Student: The target is a protein with a globin-family domain. Its sequence is: MKLSDLLSIHESLELAAERVDDLVPLVYERFFALRPDARALFGNDALGRGRMFNETLTMILECTQEVGYLEGIVEREVGDHREYGATLSMYESYFEAVVQAMQDAVGESWTPSHEESWRRQLKHLMSIVARHAQIADGPLNH

The starting design is a 90-residue minibinder: SRRELKFMLLYNIIKYLLSQGLLPEELEDFIEELIEIMKELGYEEEVIDIVVDMVKEAYEIYIKNGTVSLSEIIRITSIYADRIEEALDN

The two are predicted to dock like this:
Amino acid sequence: MKLSDLLSIHESLELAAERVDDLVPLVYERFFALRPDARALFGNDALGRGRMFNETLTMILECTQEVGYLEGIVEREVGDHREYGATLSMYESYFEAVVQAMQDAVGESWTPSHEESWRRQLKHLMSIVARHAQIADGPLNH
Amino acid sequence: SRRELKFMLLYNIIKYLLSQGLLPEELEDFIEELIEIMKELGYEEEVIDIVVDMVKEAYEIYIKNGTVSLSEIIRITSIYADRIEEALDN
Repeated sequence: MKLSDLLSIHESLELAAERVDDLVPLVYERFFALRPDARALFGNDALGRGRMFNETLTMILECTQEVGYLEGIVEREVGDHREYGATLSMYESYFEAVVQAMQDAVGESWTPSHEESWRRQLKHLMSIVARHAQIADGPLNH
Repeated sequence: SRRELKFMLLYNIIKYLLSQGLLPEELEDFIEELIEIMKELGYEEEVIDIVVDMVKEAYEIYIKNGTVSLSEIIRITSIYADRIEEALDN
């Protein structure tokens, strides 16, 4: 992660915190709009929704980017959500919902730099998620 | 909360600093980049000065000891978060 991405993401979170009390409802309303089928899986678990968002922030903000450390977190998350029937396209829709919720919360102060930084970090996370989902679906499905 | 976000910002700046493995002659360039980005993002000069002081203290510990422990990162982060809050309240 670049220093400018770290600082830009943190600044956008500070702006969002000035403007909304809780980002989690914004994220999940966007997510369920994109993926109505996810509502049956996640709609009745407020603690799980909050935990998933906090873990997402932790992964985006992890500045060391040690491959084994970050991949260990992602592997656990992919394994847990597979038991819920989550799919790779649901992860894509969830990350899109995170960006949309941030944009909604920050409003007129949202910049192209904010968007580029968030999307760059989420693209990196999505590549790790896709690799672990691909591994888990292949030889282990026998 | 706003205070937790400021703590997280400072904590992650220290973690980023240490992850770079900077030689002493490289610290000035790191600080210049940090200042430039924070100005572009609209941080106040008083806040930027406090962050620079924090980076210098954390780097001094790193050079002296070869590492900065988690408890030292948390202690430094807490002190400088308090200084930022104090500066912004005035």

Where does it sit on the target?

Tutor: Mainly along the target's N-terminal helix, which offers the hydrophobic L3, L6, L7 and L13 beside the polar H10, E11 and E14, and against a nearby stretch around C63. The binder faces this site with its first two helices. Every structure and outcome here is a computed prediction, not a laboratory measurement.

Student: With that design as the template, our running best, what does I13A do?

Tutor: It is predicted to weaken binding sharply. The binder's I13, in helix 1, rests against target L7, and with alanine the complex has no reliable placement. Shrinking the side chain probably leaves a gap in the hydrophobic packing.

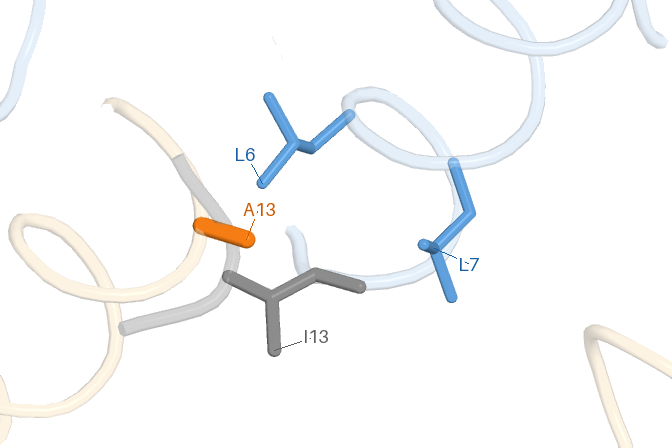
I13A is shown near target L6 and L7, with the old side chain gray, the new one orange and target residues blue. Dashes in these pictures mark polar contacts in a single prediction; the description keeps to bonds found in a majority of the models.

Student: What about R83K?

Tutor: Predicted binding is essentially unchanged. Binder position 83 lies in helix 4, where neither arginine nor lysine keeps hold of the target. Elsewhere, binder K15 loses touch with target C63, at no apparent cost.

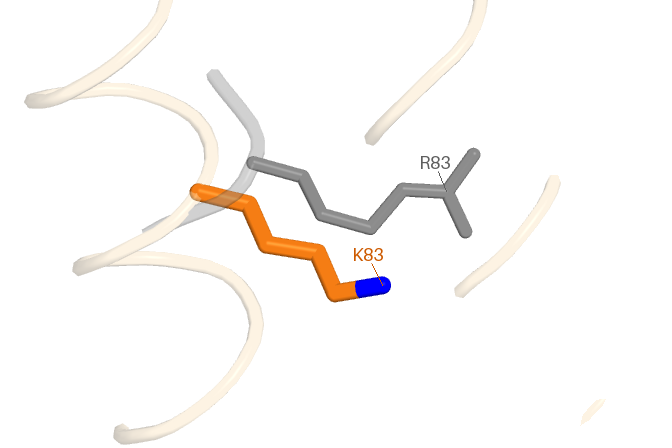
R83K is shown with no target residue close enough to draw.

Student: And K15N?

Tutor: It leaves predicted binding about level. The lysine in binder helix 1 lies against target C63, while the shorter asparagine only grazes C63 and T64. Binder M8 and L34 pick up contacts with target H10 and L7, without a net gain.

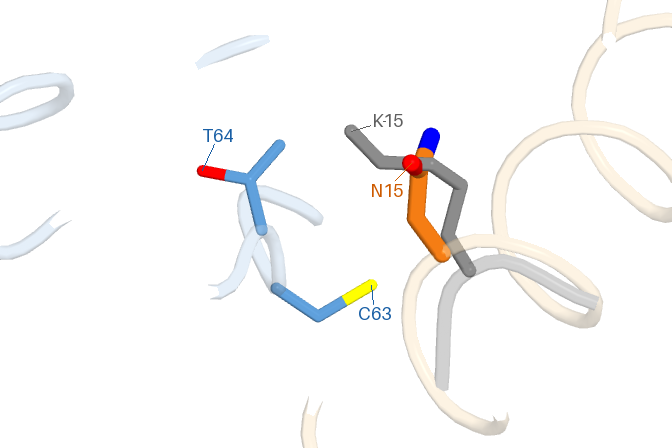
K15N is shown beside target C63 and T64.

Student: How does R2N fare?

Tutor: No real change in binding is predicted. At the start of binder helix 1, arginine has no lasting contact and asparagine merely brushes target A17, so this charge seems dispensable.

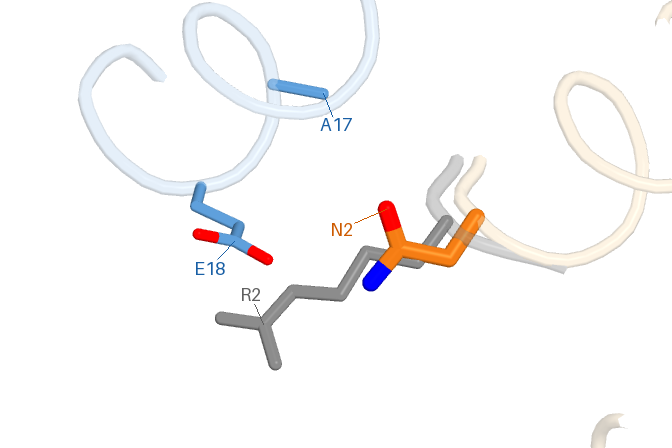
R2N is shown near target A17 and E18.

Student: What happens with F30M?

Tutor: Binding is predicted to stay much the same. F30, in binder helix 2, touches target L3, and methionine gives that up. Binder L34 and I37 also cover L3, and L34 now reaches L7, which may make up for the missing ring.

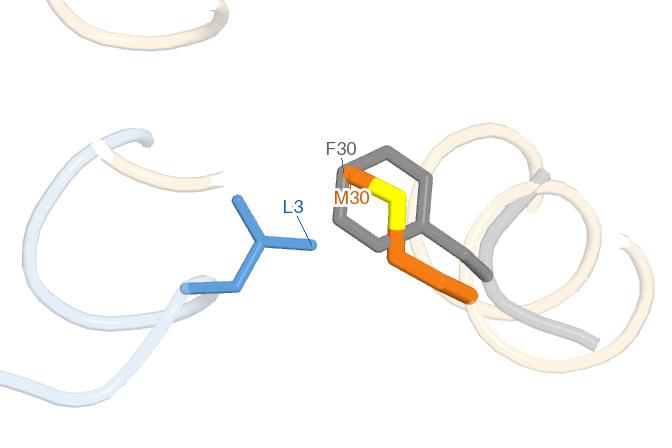
F30M is shown with target L3.

Student: Next, Y16R?

Tutor: That is predicted to weaken binding. The tyrosine in binder helix 1 lies against target K2, L3, L6 and C63, and hydrogen-bonds to the L3 backbone. Arginine trades all this for a hydrogen bond to the M1 backbone. New contacts from binder M8 and L34 do not compensate. A flat ring probably covers these leucines better than a flexible, charged chain.

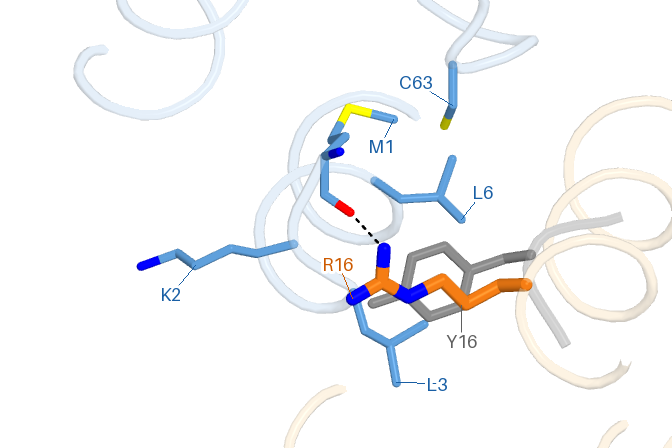
Y16R is shown among target M1, K2, L3, L6 and C63.

Student: What does the candidate Y16K/L34G/L41I do?

Tutor: It is predicted to weaken binding greatly, and its position on the target becomes uncertain. Besides the ring at 16, it alters binder helix 2, where L34 meets target L3 and L41 meets L7, S8 and E11. Glycine removes a side chain and tends to destabilize helices. Lost cover over L3 is a plausible cause, but the edits cannot be judged separately.

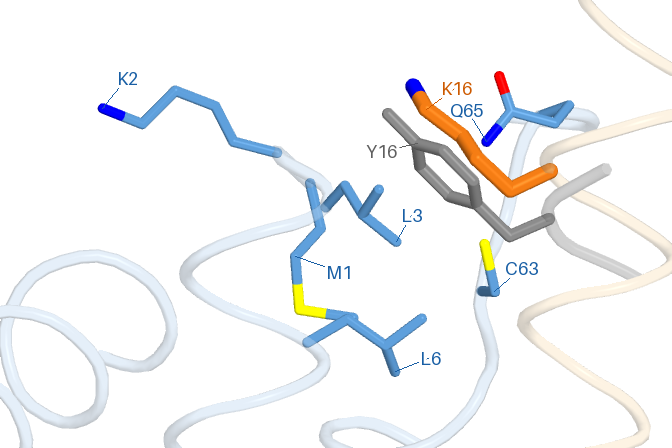
Y16K is shown near target K2, L3, L6 and C63.

Student: And L9I?

Tutor: The prediction is weaker binding. In binder helix 1, leucine leans on target H10, while isoleucine touches both H10 and E14. Binder K15 leaves C63, but that also happens in neutral candidates, so the contacts don't explain the decline. Isoleucine branches close to the backbone and may fit this helix less comfortably.

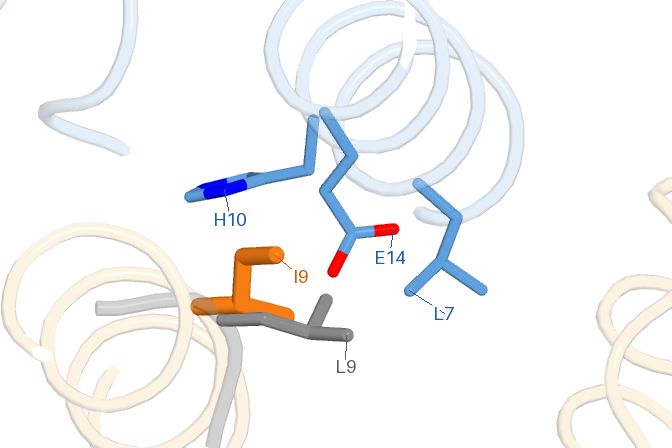
L9I is shown beside target L7, H10 and E14.

Student: How about I13W/I37S/Y43K?

Tutor: Together they are predicted to weaken binding severely, leaving no dependable arrangement of the complex. In the template, binder I13 meets target L7, and I37 in helix 2 spans L3, S4 and L7. Y43, in a binder loop, touches target E11 and hydrogen-bonds to E14. Tryptophan may crowd the leucine patch while serine leaves it bare, though no single edit can be blamed.

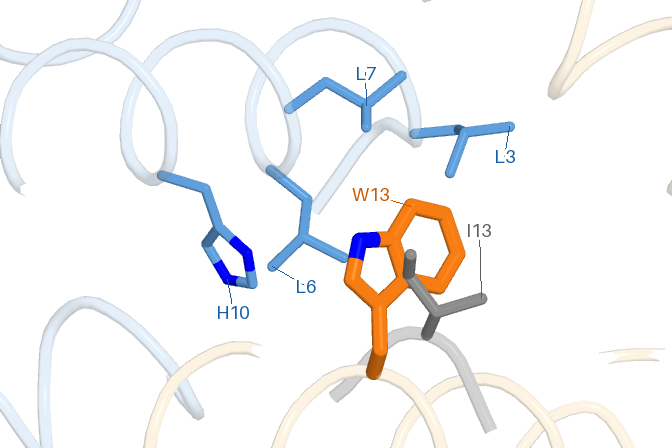
I13W is shown with target L3, L6, L7 and H10.

Student: What comes of K15R?

Tutor: Predicted binding holds steady. The binder's arginine swaps lysine's contact with target C63 for a salt bridge to E62. An exposed charge pair competes with water and may add little. With asparagine also tolerated, position 15 looks permissive.

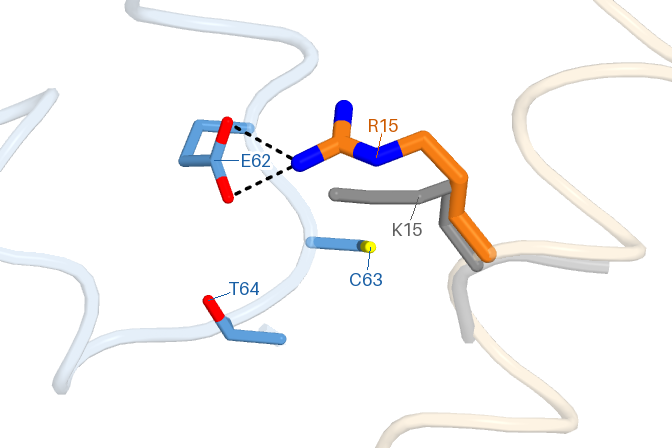
K15R is shown near target E62, C63 and T64.

Student: And K6M?

Tutor: It makes little difference to predicted binding. K6, in binder helix 1, forms a salt bridge with target E14, whereas methionine only skims H10 and E14. Binder Y43 gains packing against E14, perhaps offsetting the loss. The starting design remains the template.

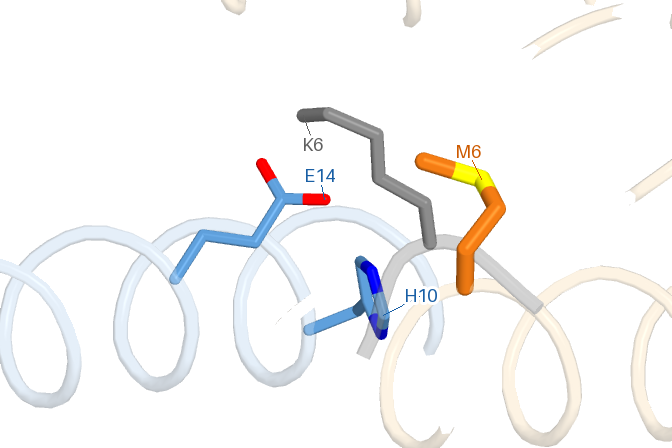
K6M is shown beside target H10 and E14.

Student: What does L5R do?

Tutor: It is predicted to strengthen binding. Leucine, early in binder helix 1, contacts target L13 and E14. Arginine lies along E14 and A17 and makes a salt bridge with E14, while binder Y43 loses its hydrogen bond to that glutamate and K15 leaves C63. A long chain with a positive tip plausibly suits this acidic part of the site. This candidate becomes the template.

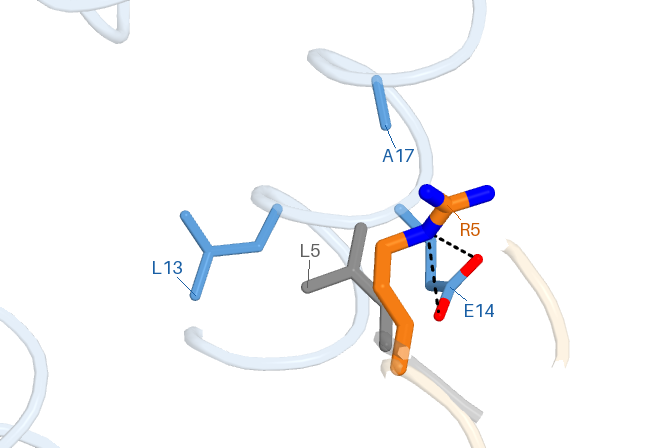
L5R is shown with target L13, E14 and A17.

Student: On that template, what about E86A?

Tutor: Binding is predicted to be about the same. Position 86, in binder helix 4, makes no consistent contact as either glutamate or alanine, so the edit is not kept.

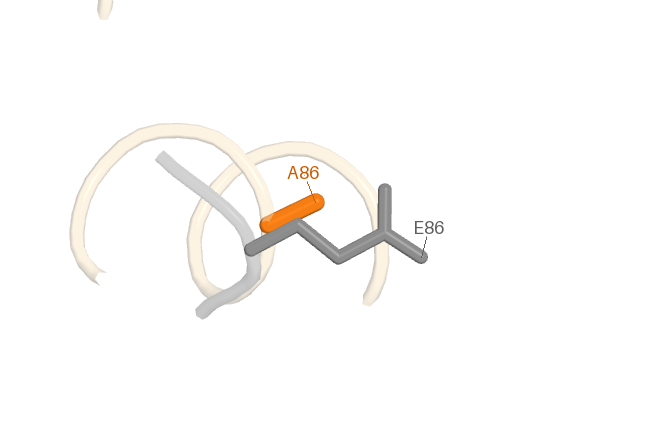
E86A is shown with no target residue near enough to appear.

Student: And N12D?

Tutor: This edit is predicted to strengthen binding. Asparagine in binder helix 1 touches target L6 and hydrogen-bonds to H10. Aspartate keeps these contacts and also nestles against H10. Its negative charge may make it a better partner for histidine, especially if that ring is protonated. Binder K6 gains packing against target E14, while R5 loses its salt bridge there, so that bridge appears not to be essential. N12D joins L5R in the template.

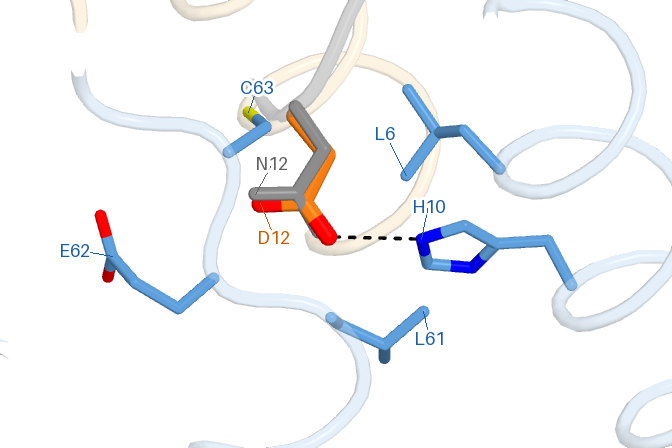
N12D is shown near target L6, H10, L61, E62 and C63.

Student: How does I13K/I37L/L41R fare?

Tutor: A large weakening of binding is predicted, with no trustworthy placement on the target. Binder I13, I37 and L41 all contact target L7 in the template. Putting positive charges at 13 and 41 probably spoils that nonpolar enclosure, but their effects cannot be separated from each other or from I37L.

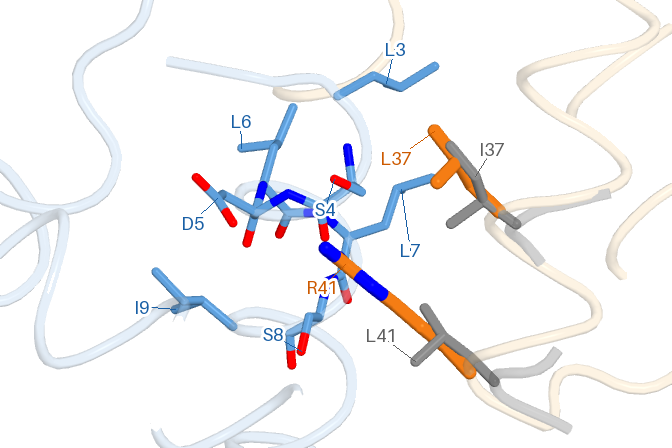
I37L and L41R are shown near target L3, S4, L7 and S8, with the candidate overlaid on the template's pose.

Student: What about I13F/E33N/L34N?

Tutor: It is predicted to weaken binding heavily, and the way the chains meet is again unresolved. In the template, binder I13 contacts target L7, while E33 and L34 in helix 2 lie against L3. Phenylalanine may be too bulky and asparagine too polar for these leucines, although the combination isolates neither effect.

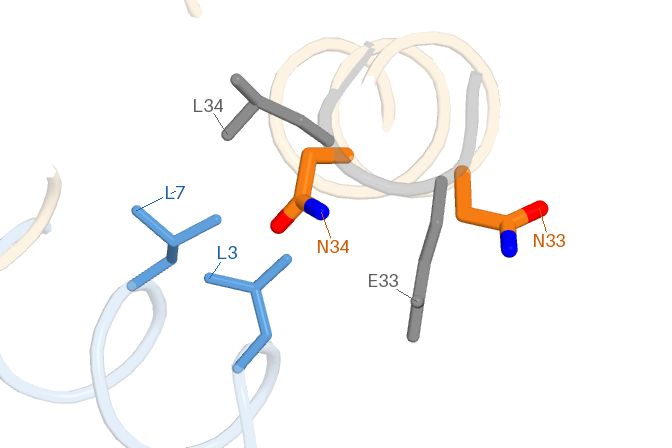
L34N and E33N are shown near target L3 and L7, with the candidate superimposed on the template's pose.

Student: And M8N/Y16F/L41I?

Tutor: The combination is predicted to strengthen binding, and it becomes the template. Binder position 8, in helix 1, only grazes target H10 before and after. F16 keeps a ring against target K2, L3 and L6, without tyrosine's backbone hydrogen bond or C63 contact. I41 retains target L7 and E11 but lets go of S8. Binder R5 regains its salt bridge with E14, while K6 and Y43 lose packing against E14 and E11, respectively.

No edit can take the credit alone. Still, the result suggests that the ring at 16 matters more than its hydroxyl. L41I also appears in the much poorer Y16K/L34G/L41I, so its effect cannot be read from either combination.

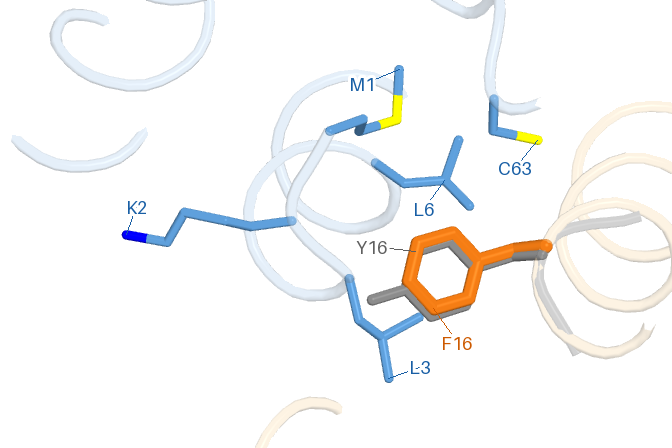
Y16F is shown among target M1, K2, L3, L6 and C63.

Student: Which design is best overall?

Tutor: The one carrying L5R/M8N/N12D/Y16F/L41I. It is predicted to bind far more strongly than the starting design, with a confidently modelled interface. Its sequence is: SRRERKFNLLYDIIKFLLSQGLLPEELEDFIEELIEIMKEIGYEEEVIDIVVDMVKEAYEIYIKNGTVSLSEIIRITSIYADRIEEALDN

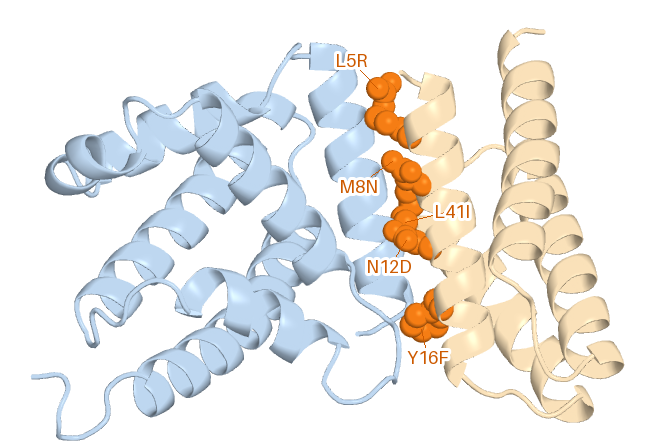
The whole final complex is shown with the target pale blue, the binder pale orange and the side chains that differ from the start as orange spheres.

Student: So what does this target want from a binder?

Tutor: The predictions favor close hydrophobic cover over target L3, L6 and L7. That means isoleucine at binder position 13, an aromatic ring at 16, and aliphatic side chains at 34, 37 and 41, though the evidence for those three comes only from combined edits. Along the polar part of the site, they favor leucine at 9 and aspartate at 12 against target H10, and arginine at 5 beside E14.

Binder positions 2, 6, 15, 30, 83 and 86 tolerate the edits tried without predicted gain. The predictions argue against shrinking I13, putting isoleucine at 9 or exchanging the ring at 16 for a positive chain. Less directly, they discourage bulky residues at 13, and charged, polar or tiny replacements for the aliphatic side chains around target L3 and L7.